The target was Dimethylamine monooxygenase subunit DmmA-like C-terminal domain-containing protein, from Bacillales.

Target sequence: MVYNSPVLFDQSETIVEKFTVRQDRRKLLIISAEPKEAETIQSFIYEINGQKEYERIELNDEFQLKNVIEVLERQKMGTQLYISAKWDDAVTIFTAAISAGFSEDEIQTIISGKKKRNVYCIKCFHLQEVEAEETDTICHHCQISLEIGPFFSKERKGYIGYPYNPAFVLSK

Starting minibinder sequence: NDLERIARIIAEVLPKILKRLRESGRLGDITPKEMKQLIREELSNYTSDEDEKDFMEKQIHRIFKRIILQ

Predicted structure:
Amino acid sequence: MVYNSPVLFDQSETIVEKFTVRQDRRKLLIISAEPKEAETIQSFIYEINGQKEYERIELNDEFQLKNVIEVLERQKMGTQLYISAKWDDAVTIFTAAISAGFSEDEIQTIISGKKKRNVYCIKCFHLQEVEAEETDTICHHCQISLEIGPFFSKERKGYIGYPYNPAFVLSK
Amino acid sequence: NDLERIARIIAEVLPKILKRLRESGRLGDITPKEMKQLIREELSNYTSDEDEKDFMEKQIHRIFKRIILQ
């Protein structure tokens, strides 16, 4: 019996378009990995100021991802995490949060820039990230052209990429 | 069956951990990682199967989150 579902960032409901204040949490932790403040973060801080205990962390040359890991591990149970970052940083912070014992319902993430998804090459079994809007890709491992199907496989941890002939698609 | 055994283990472990945390005054001060450690220590008395421990730990952890947030 498979007891545990994999924790998959690209399939998680932690990715949101707008932060929602979790009033049922004891503390709010806000992590921004963008150099410039997004208006979303400034607006969110204004909304929560005076309502909840919060901590804000901005990643920069002096405060990096290893420091974020230490911060996440010292949070008491009942802390809500808010992440504002580009995809790669968001995945790293999310992964660190899960390792520190945060659950998915304690995490909200706004992605700055392009969202991605995992694609599984059915020919060579390679797993890779592609931009979420792409319908096809080239497998980085075996170099075949893949059409990205609509089926997400929890076992394979990605959408199934099927070999296809790009010339056939263009001719239609 | 496995689900009944898992449920019995959870029911036995949860009060032990709750008692320890209340008596030590740590219930409101514990980190998720410390809670994970404590839960896994207790579960080792009941199973050596790491997949079972991972599952039971997640269930017990969720229960403690609800207790702490009240």
């Amino acid at each position: 019996m498979v007891y545990n579902s994999p924790v998959l960032f690209d399939q998680s409901e932690t990715i949101v378009e707008k932060f929602t204040v979790r009033q049922d949490r004891r503390k709010l932790l806000i992590i921004s990995a963008e150099p410039k403040e997004a208006e979303t973060i400034q607006s969110f801080i204004y909304e929560i100021n005076g309502q909840k205990e919060y901590e804000r962390i901005e990643l920069n040359d002096e405060f990096q991802l290893k420091n974020v890991i230490e911060v996440l591990e010292r949070q008491k149970m009942g802390t809500q995490l808010y992440i504002s970052a580009k995809w790669d940083d968001a995945v790293t912070i999310f992964t660190a949060a899960i390792s520190a014992g945060f659950s998915e319902d304690e995490i909200q993430t706004i992605i700055s820039g392009k969202k991605k998804r995992n694609v599984y090459c059915i020919k060579c079994f390679h797993l890779q990230e592609v931009e979420a809007e792409e319908t096809d890709t080239i497998c980085h491992h075996c170099q075949i052209s893949l059409e990205i199907g609509p089926f997400f496989s929890k076992e394979r941890k990605g959408y199934i990429g099927y070999p296809y002939n790009p010339a056939f698609v263009l001719s239609k | 069956n496995d689900l009944e055994r898992i449920a019995r283990i959870i029911a036995e472990v949860l009060p032990k951990i709750l008692k320890r945390l209340r008596e030590s005054g740590r219930l409101g001060d514990i980190t998720p990682k410390e809670m994970k450690q404590l839960i896994r220590e207790e579960l080792s008395n009941y199973t050596s199967d790491e997949d079972e421990k991972d599952f039971m730990e997640k269930q017990i952890h969720r229960i403690f989150k609800r207790i702490i947030l009240q």

All structures and effects on binding described here were computed predictions, not laboratory measurements.

## Trial 1: positions 32 and 52

Where the binder received lysine in place of Pro32 and glycine in place of Glu52, its predicted affinity climbed, and the variant became the baseline. Pro32, in helix 2, had rested against target Lys76, Met77 and Gly101. Lys32 kept these contacts and added a backbone hydrogen bond with target Gln75, a hydrogen bond to the Thr79 backbone and a salt bridge with Glu106. Proline has no amide hydrogen to donate, so its removal probably enabled the bond with Gln75. In helix 3, Gly52 lost the glutamate's contact with target Tyr3. The binder also shifted, and neither replacement could be credited alone.

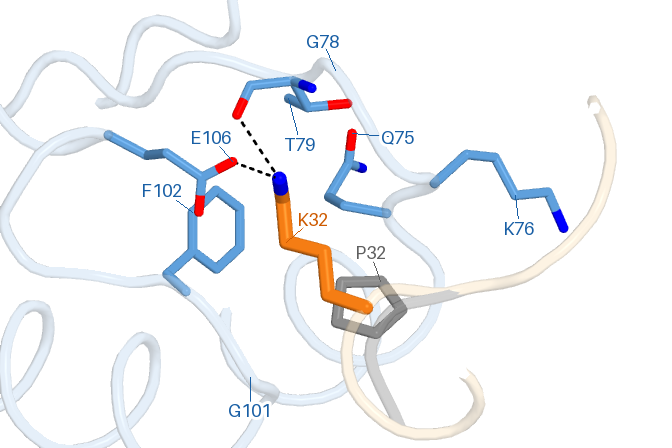
Lysine (orange) in place of binder Pro32 (gray), with target residues including Gln75, Thr79 and Glu106 in blue. Throughout, dashed lines are the polar contacts of just the one model drawn; some don't hold up in repeat predictions, and the text doesn't count them.

## Trial 2: position 32

Much tighter binding was computed for alanine in place of Lys32, which was carried forward. Ala32 kept only the backbone bond with target Gln75 and the contact with Gly101. The binder shifted again, bringing its Thr31 against target Gln75 and its Lys33 against target Glu73 and Ala100. A small residue with a free backbone amide apparently let this segment seat more closely, which seemed to outweigh the lost salt bridge.

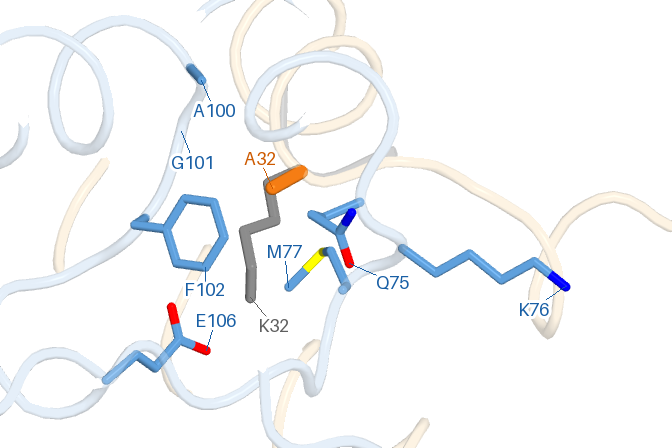
Alanine in place of binder Lys32, shown with target Gln75, Gly101 and Glu106.

## Trial 3: positions 28 and 33

What glutamine in place of Gly28 and leucine in place of Lys33 did to predicted binding was improve it, and both entered the baseline. In the binder's loop, Gln28 kept a backbone hydrogen bond to target Arg26 and added another through its side chain. In helix 2, Leu33 gave up the salt bridge with target Glu73 but still lay against Glu73 and Ala100, with its backbone bond to Ala100 intact. Nonpolar packing may have been sufficient there, although the two contributions were not separated.

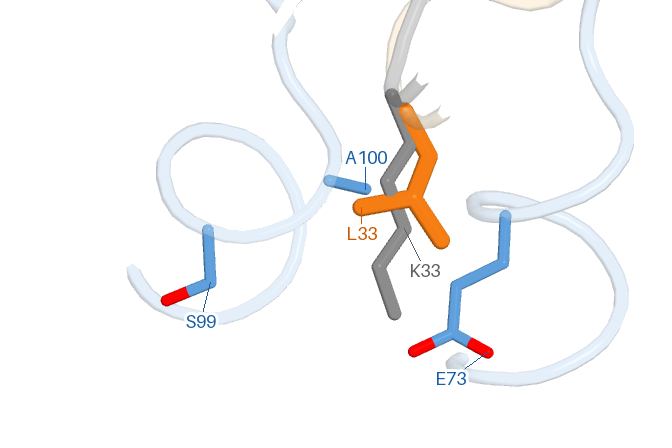
Leucine in place of binder Lys33, shown with target Glu73, Ser99 and Ala100.

## Trial 4: positions 36 and 69

Due to arginine in place of Lys36 and aspartate in place of Leu69, the modelled interaction was severely undermined, and the baseline stood. Arg36, in helix 2, stayed against target Gly101 and exchanged packing on Ser99 for a hydrogen bond to its backbone. At the end of helix 3, Leu69 had leaned on target Arg26 and Gly78, whereas Asp69 only grazed Asp24 and Arg26. Lost packing and a carboxylate near target Asp24 offered a plausible explanation, but a cost from Arg36 could not be excluded.

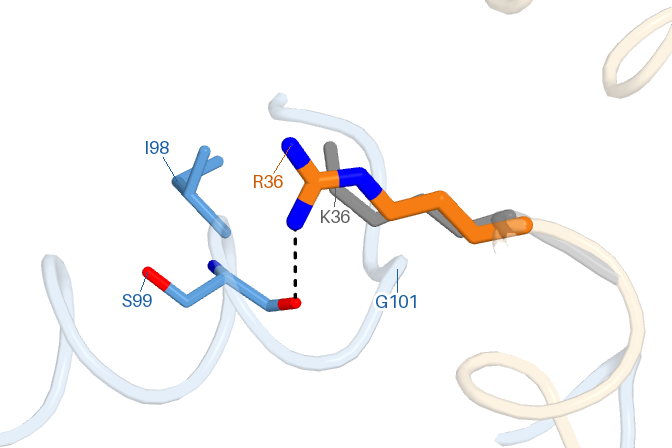
Arginine in place of binder Lys36, shown with target Ile98, Ser99 and Gly101.

## Trial 5: positions 33 and 54

Glutamate in place of Leu33, together with lysine in place of Asp54, greatly reduced predicted affinity, and neither was kept. The variant could not be placed reliably on the target, so its contacts were unknown. Leu33 had lain against target Glu73, where another glutamate would probably be repelled. Asp54, in helix 3, had only brushed target Asn4, making its replacement the less obvious cause.

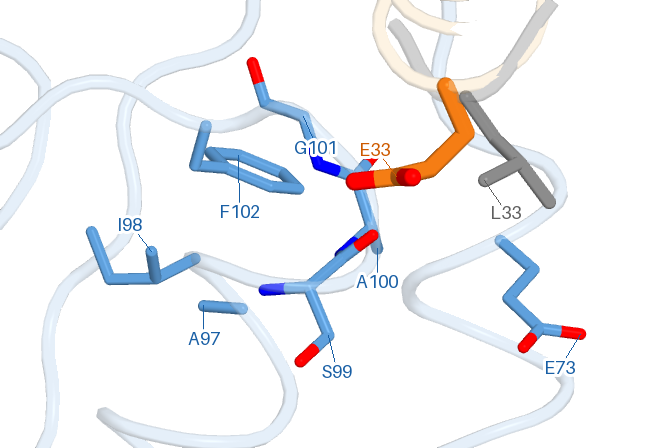
Glutamate in place of binder Leu33, overlaid on the baseline pose with target Glu73 and Ala100.

## Trial 6: position 2

With methionine in place of Asp2, predicted binding stayed level, and the baseline was retained. Asp2, in helix 1, had made no lasting contact, while Met2 reached target Tyr3. Elsewhere, binder Lys36 traded its contact with target Ser99 for a hydrogen bond to the Ile98 backbone. The added packing near the chain ends appeared to be worth little.

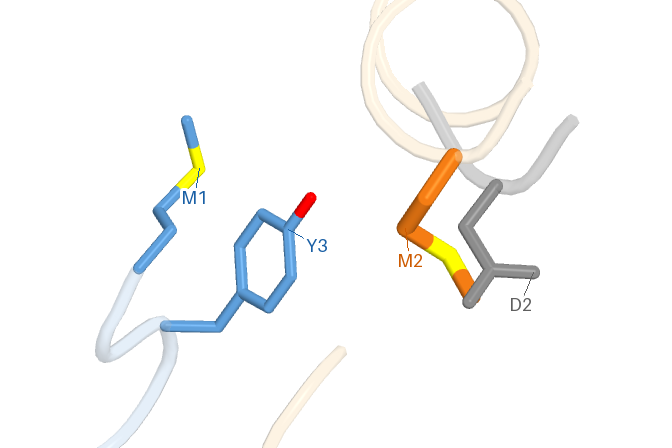
Methionine in place of binder Asp2, shown with target Met1 and Tyr3.

## Trial 7: positions 31 and 68

Where histidine was put in place of Thr31 and tryptophan in place of Ile68, predicted affinity dropped steeply, and both were discarded. No dependable model of the complex emerged. Thr31, in the loop before helix 2, had fitted against target Arg74 and Gln75, and Ile68, in helix 3, against target Met77. Either aromatic ring might have been too bulky for a site previously filled by a compact, branched side chain.

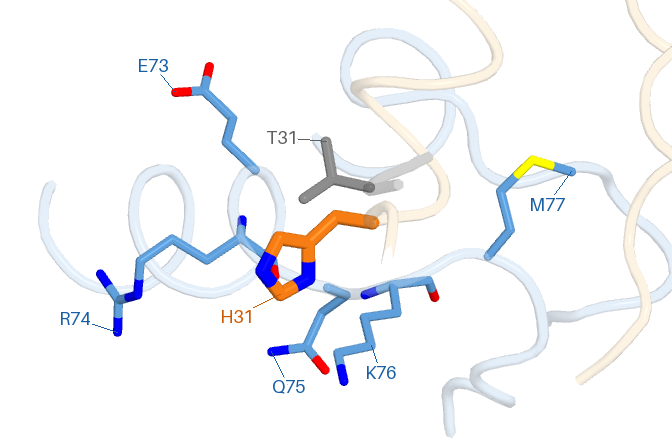
Histidine in place of binder Thr31, overlaid on the baseline pose with target Arg74 and Gln75.

## Trial 8: position 51

For valine in place of Asp51, the computed result was far weaker binding, with no well-defined bound position, so aspartate stayed. Asp51, early in helix 3, had touched target Tyr3, a contact that hardly explained so large an effect. Aspartate often stabilizes the first turn of a helix, whereas valine suits helices poorly, so the cause may have lain within the binder's own fold.

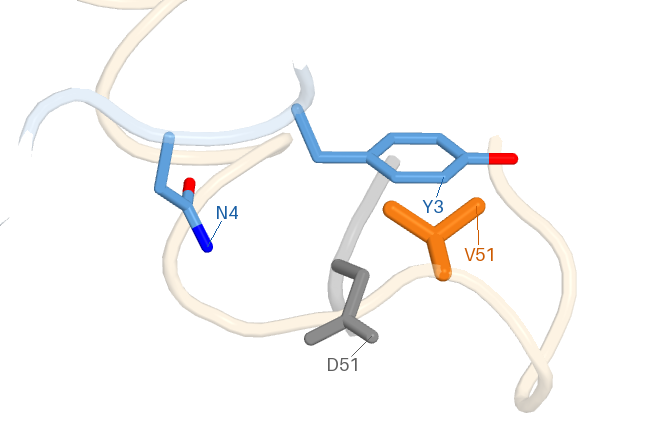
Valine in place of binder Asp51, overlaid on the baseline pose with target Tyr3 and Asn4.

## Trial 9: positions 31 and 51

Relative to the baseline, the predicted effect of valine in place of Thr31 and phenylalanine in place of Asp51 was to reduce binding sharply, and neither was adopted. The binder's placement was uncertain, as was the fate of its contacts with target Arg74, Gln75 and Tyr3. Valine resembles threonine in shape but lacks the hydroxyl that can cap a helix. However, replacing Asp51 had already been costly alone, so the loss could not be assigned to Val31.

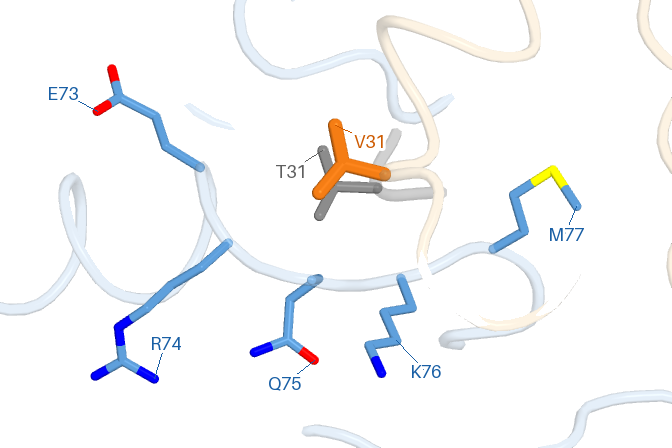
Valine in place of binder Thr31, shown with target Arg74 and Gln75.

## Trial 10: position 2

Given leucine in place of Asp2, the modelled interaction was undisturbed, and the baseline did not change. Neither residue held a steady contact with the target, and binder Lys36 made the same exchange as in trial 6. Both trials suggested that a hydrophobic side chain had little to offer at this end of helix 1.

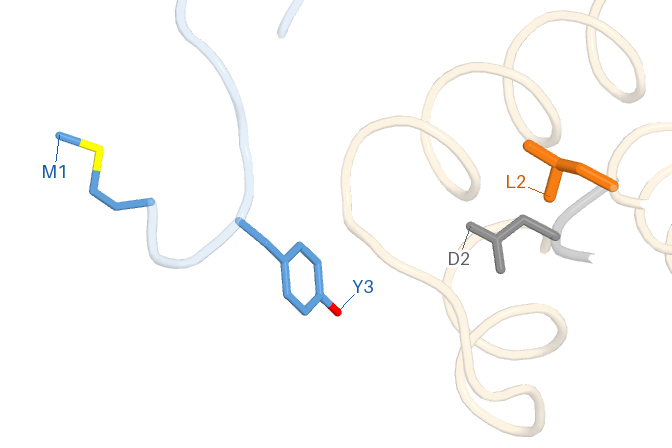
Leucine in place of binder Asp2, shown with target Met1 and Tyr3.

## Trial 11: positions 3 and 69

Phenylalanine in place of Leu3, combined with alanine in place of Leu69, strongly reduced expected affinity, and the pair was dropped. No trustworthy arrangement of the complex was obtained. Alanine was probably too short to reproduce the packing of Leu69 against target Arg26 and Gly78. Leu3 had no persistent target contact, but a larger ring in helix 1 could have disturbed the binder's fold.

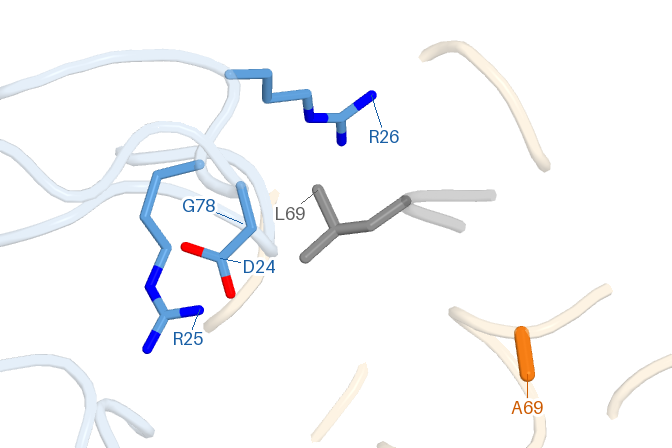
Alanine in place of binder Leu69, overlaid on the baseline pose with target Arg26 and Gly78.

## Trial 12: positions 55 and 65

With tyrosine in place of Phe55 and leucine in place of Lys65, predicted binding rose, and both helix 3 replacements joined the baseline. Lys65 had formed salt bridges with target Asp105 and Glu106 and a hydrogen bond to Ser103, but had also sat near the positive charge of Arg25. Leu65 instead settled against target Met77 and Glu106, while binder Ile68 gained contact with target Arg26. Relief of repulsion and added nonpolar packing may have outweighed the lost polar bonds, which included the side-chain bond from binder Gln28 to target Arg26. Tyr55 lost the phenylalanine's contact with target Tyr3, and the effects of the two replacements were not separated.

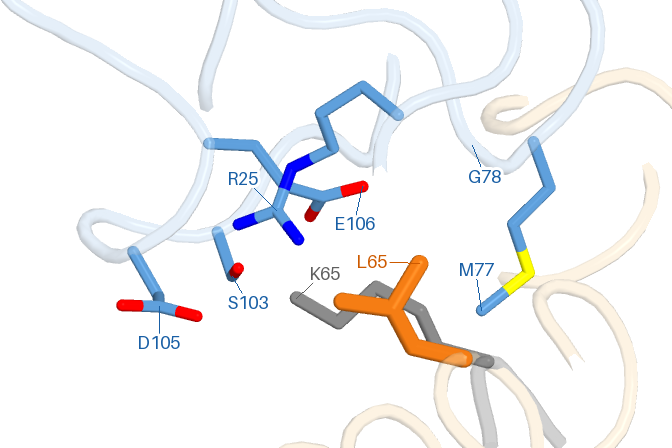
Leucine in place of binder Lys65, shown with target Arg25, Met77, Asp105 and Glu106.

## Trial 13: positions 30 and 65

Where the binder carried arginine in place of Ile30 and methionine in place of Leu65, predicted affinity fell far below that of the baseline, which was retained. The variant's bound geometry was unresolved. Ile30, in the loop, had shared a backbone hydrogen bond with target Met77, and Leu65 had packed against the same residue. A long, charged side chain might have unsettled the loop, or the more flexible methionine might have fitted less well than leucine.

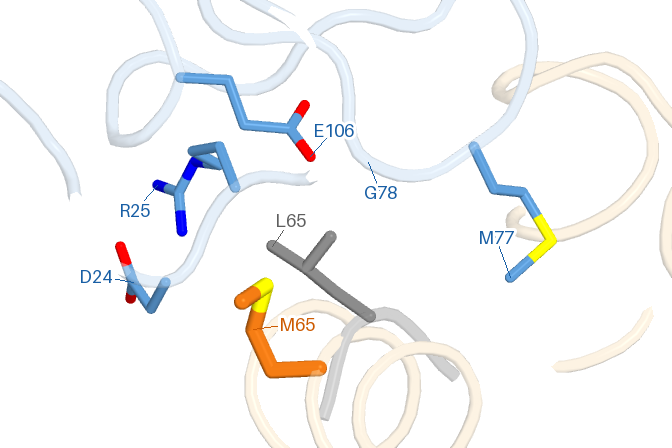
Methionine in place of binder Leu65, shown with target Arg25, Met77 and Glu106.

## Trial 14: position 29

For threonine in place of Asp29, computed binding was essentially unaltered, and aspartate was kept. This loop residue had formed a salt bridge with target Lys76, which Thr29 scarcely reached. The ion pair apparently contributed little, as is common when charged groups can be satisfied by water instead.

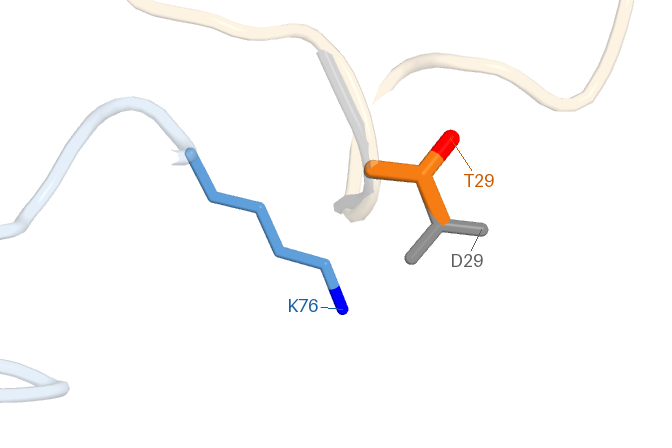
Threonine in place of binder Asp29, shown with target Lys76.

## Trial 15: positions 28 and 69

What methionine in place of Gln28 and arginine in place of Leu69 did to predicted binding was essentially nothing, and neither was carried forward. Met28 preserved the backbone bond to target Arg26 and also lay along that residue. Leu69 had contacted target Asp24, Arg25 and Arg26, whereas Arg69 met only Asp24. New packing, including that of binder Ile30 on target Met77, may have offset this loss.

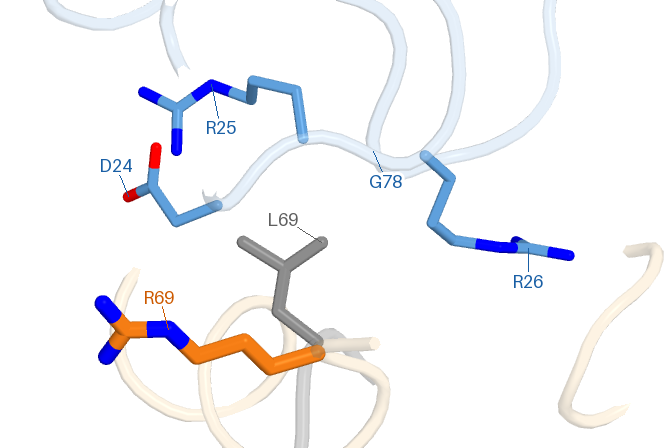
Arginine in place of binder Leu69, shown with target Asp24, Arg25 and Arg26.

## Trial 16: position 69

Methionine in place of Leu69 left the modelled interaction undisturbed, and leucine remained. Met69 kept contact with target Arg25 and Arg26 and exchanged Asp24 for Gly78, while binder Ile68 lost contact with target Arg26. Either sizeable nonpolar side chain seemed able to cover this target loop.

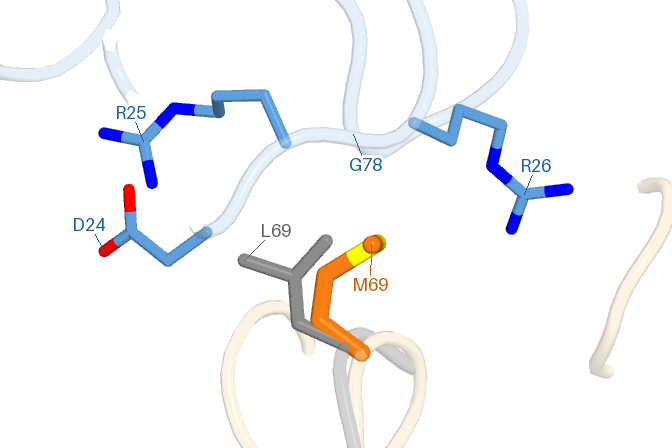
Methionine in place of binder Leu69, shown with target Arg25, Arg26 and Gly78.

## Trial 17: positions 31 and 32

Glutamate in place of Thr31, along with asparagine in place of Ala32, greatly reduced predicted affinity, and the baseline was kept. The contacts explained little of this. Glu31 still lay against target Arg74 and Gln75, and Asn32 kept the alanine's contacts while adding target Met77. In helix 3, binder His61 and Ile68 lost contact with target Ser103 and Arg26, respectively. The larger side chains may have hindered close seating or destabilized the start of helix 2.

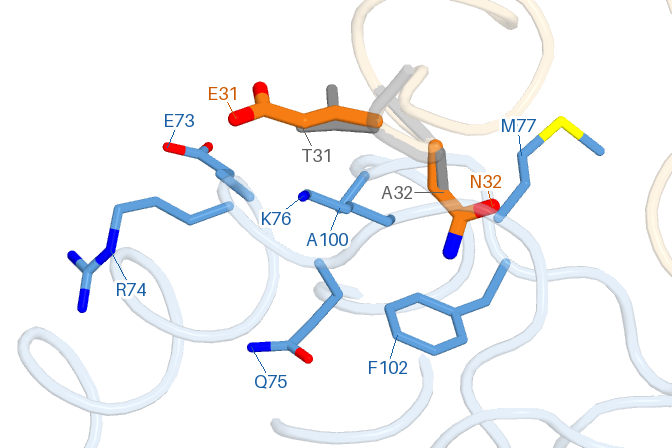
Asparagine in place of binder Ala32 and glutamate in place of Thr31, shown with target Arg74, Gln75 and Met77.

## Trial 18: position 68

With tryptophan in place of Ile68, predicted binding fell, and isoleucine was retained. Ile68 had rested on target Arg26 and Met77, but Trp68 found no stable contact, suggesting that the large ring did not fit. Binder Leu69 moved from target Arg25 to Met77, and binder Asp29 lost its salt bridge. The decline was milder than in trial 7, hinting that His31 had added a cost there, although the baselines differed.

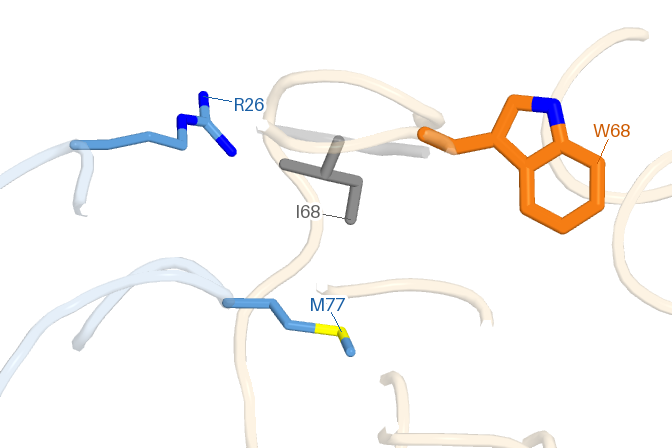
Tryptophan in place of binder Ile68, shown with target Arg26 and Met77.

## Final design and target preferences

The best design was that of trial 12, which had a confidently modelled interface and far better predicted binding than the start. It carried the replacements Gln28, Ala32, Leu33, Gly52, Tyr55 and Leu65.

Final sequence: NDLERIARIIAEVLPKILKRLRESGRLQDITALEMKQLIREELSNYTSDEDGKDYMEKQIHRIFLRIILQ

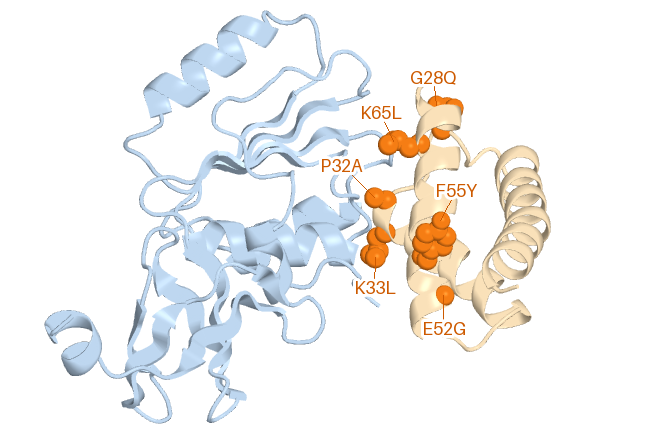
The final complex, with the target in pale blue, the binder in pale orange and side chains differing from the start as orange spheres.

The predictions favored a binder whose loop and helix 2 engaged the target through the backbone, with positions 28, 30, 32 and 33 hydrogen bonded to target Arg26, Met77, Gln75 and Ala100, respectively. The clearest preference was at position 32, where small alanine, with its free backbone amide, fared best. Paired replacements also supported, less directly, isoleucine at 30, threonine at 31 and leucine at 33. Binder Met35 and His61 helped surround target Met77, as did the aliphatic side chains favored at 65 and 68, while leucine or methionine at 69 covered target Arg25 and Arg26. Several salt bridges appeared dispensable, and hydrophobic residues at position 2 added nothing.

The predictions disfavored tryptophan at 68 and hydrophobic replacement of binder Asp51. On the weaker evidence of paired replacements, they also argued against arginine at 30, larger residues at 31, glutamate at 33 beside target Glu73, and short side chains such as alanine or aspartate at 69.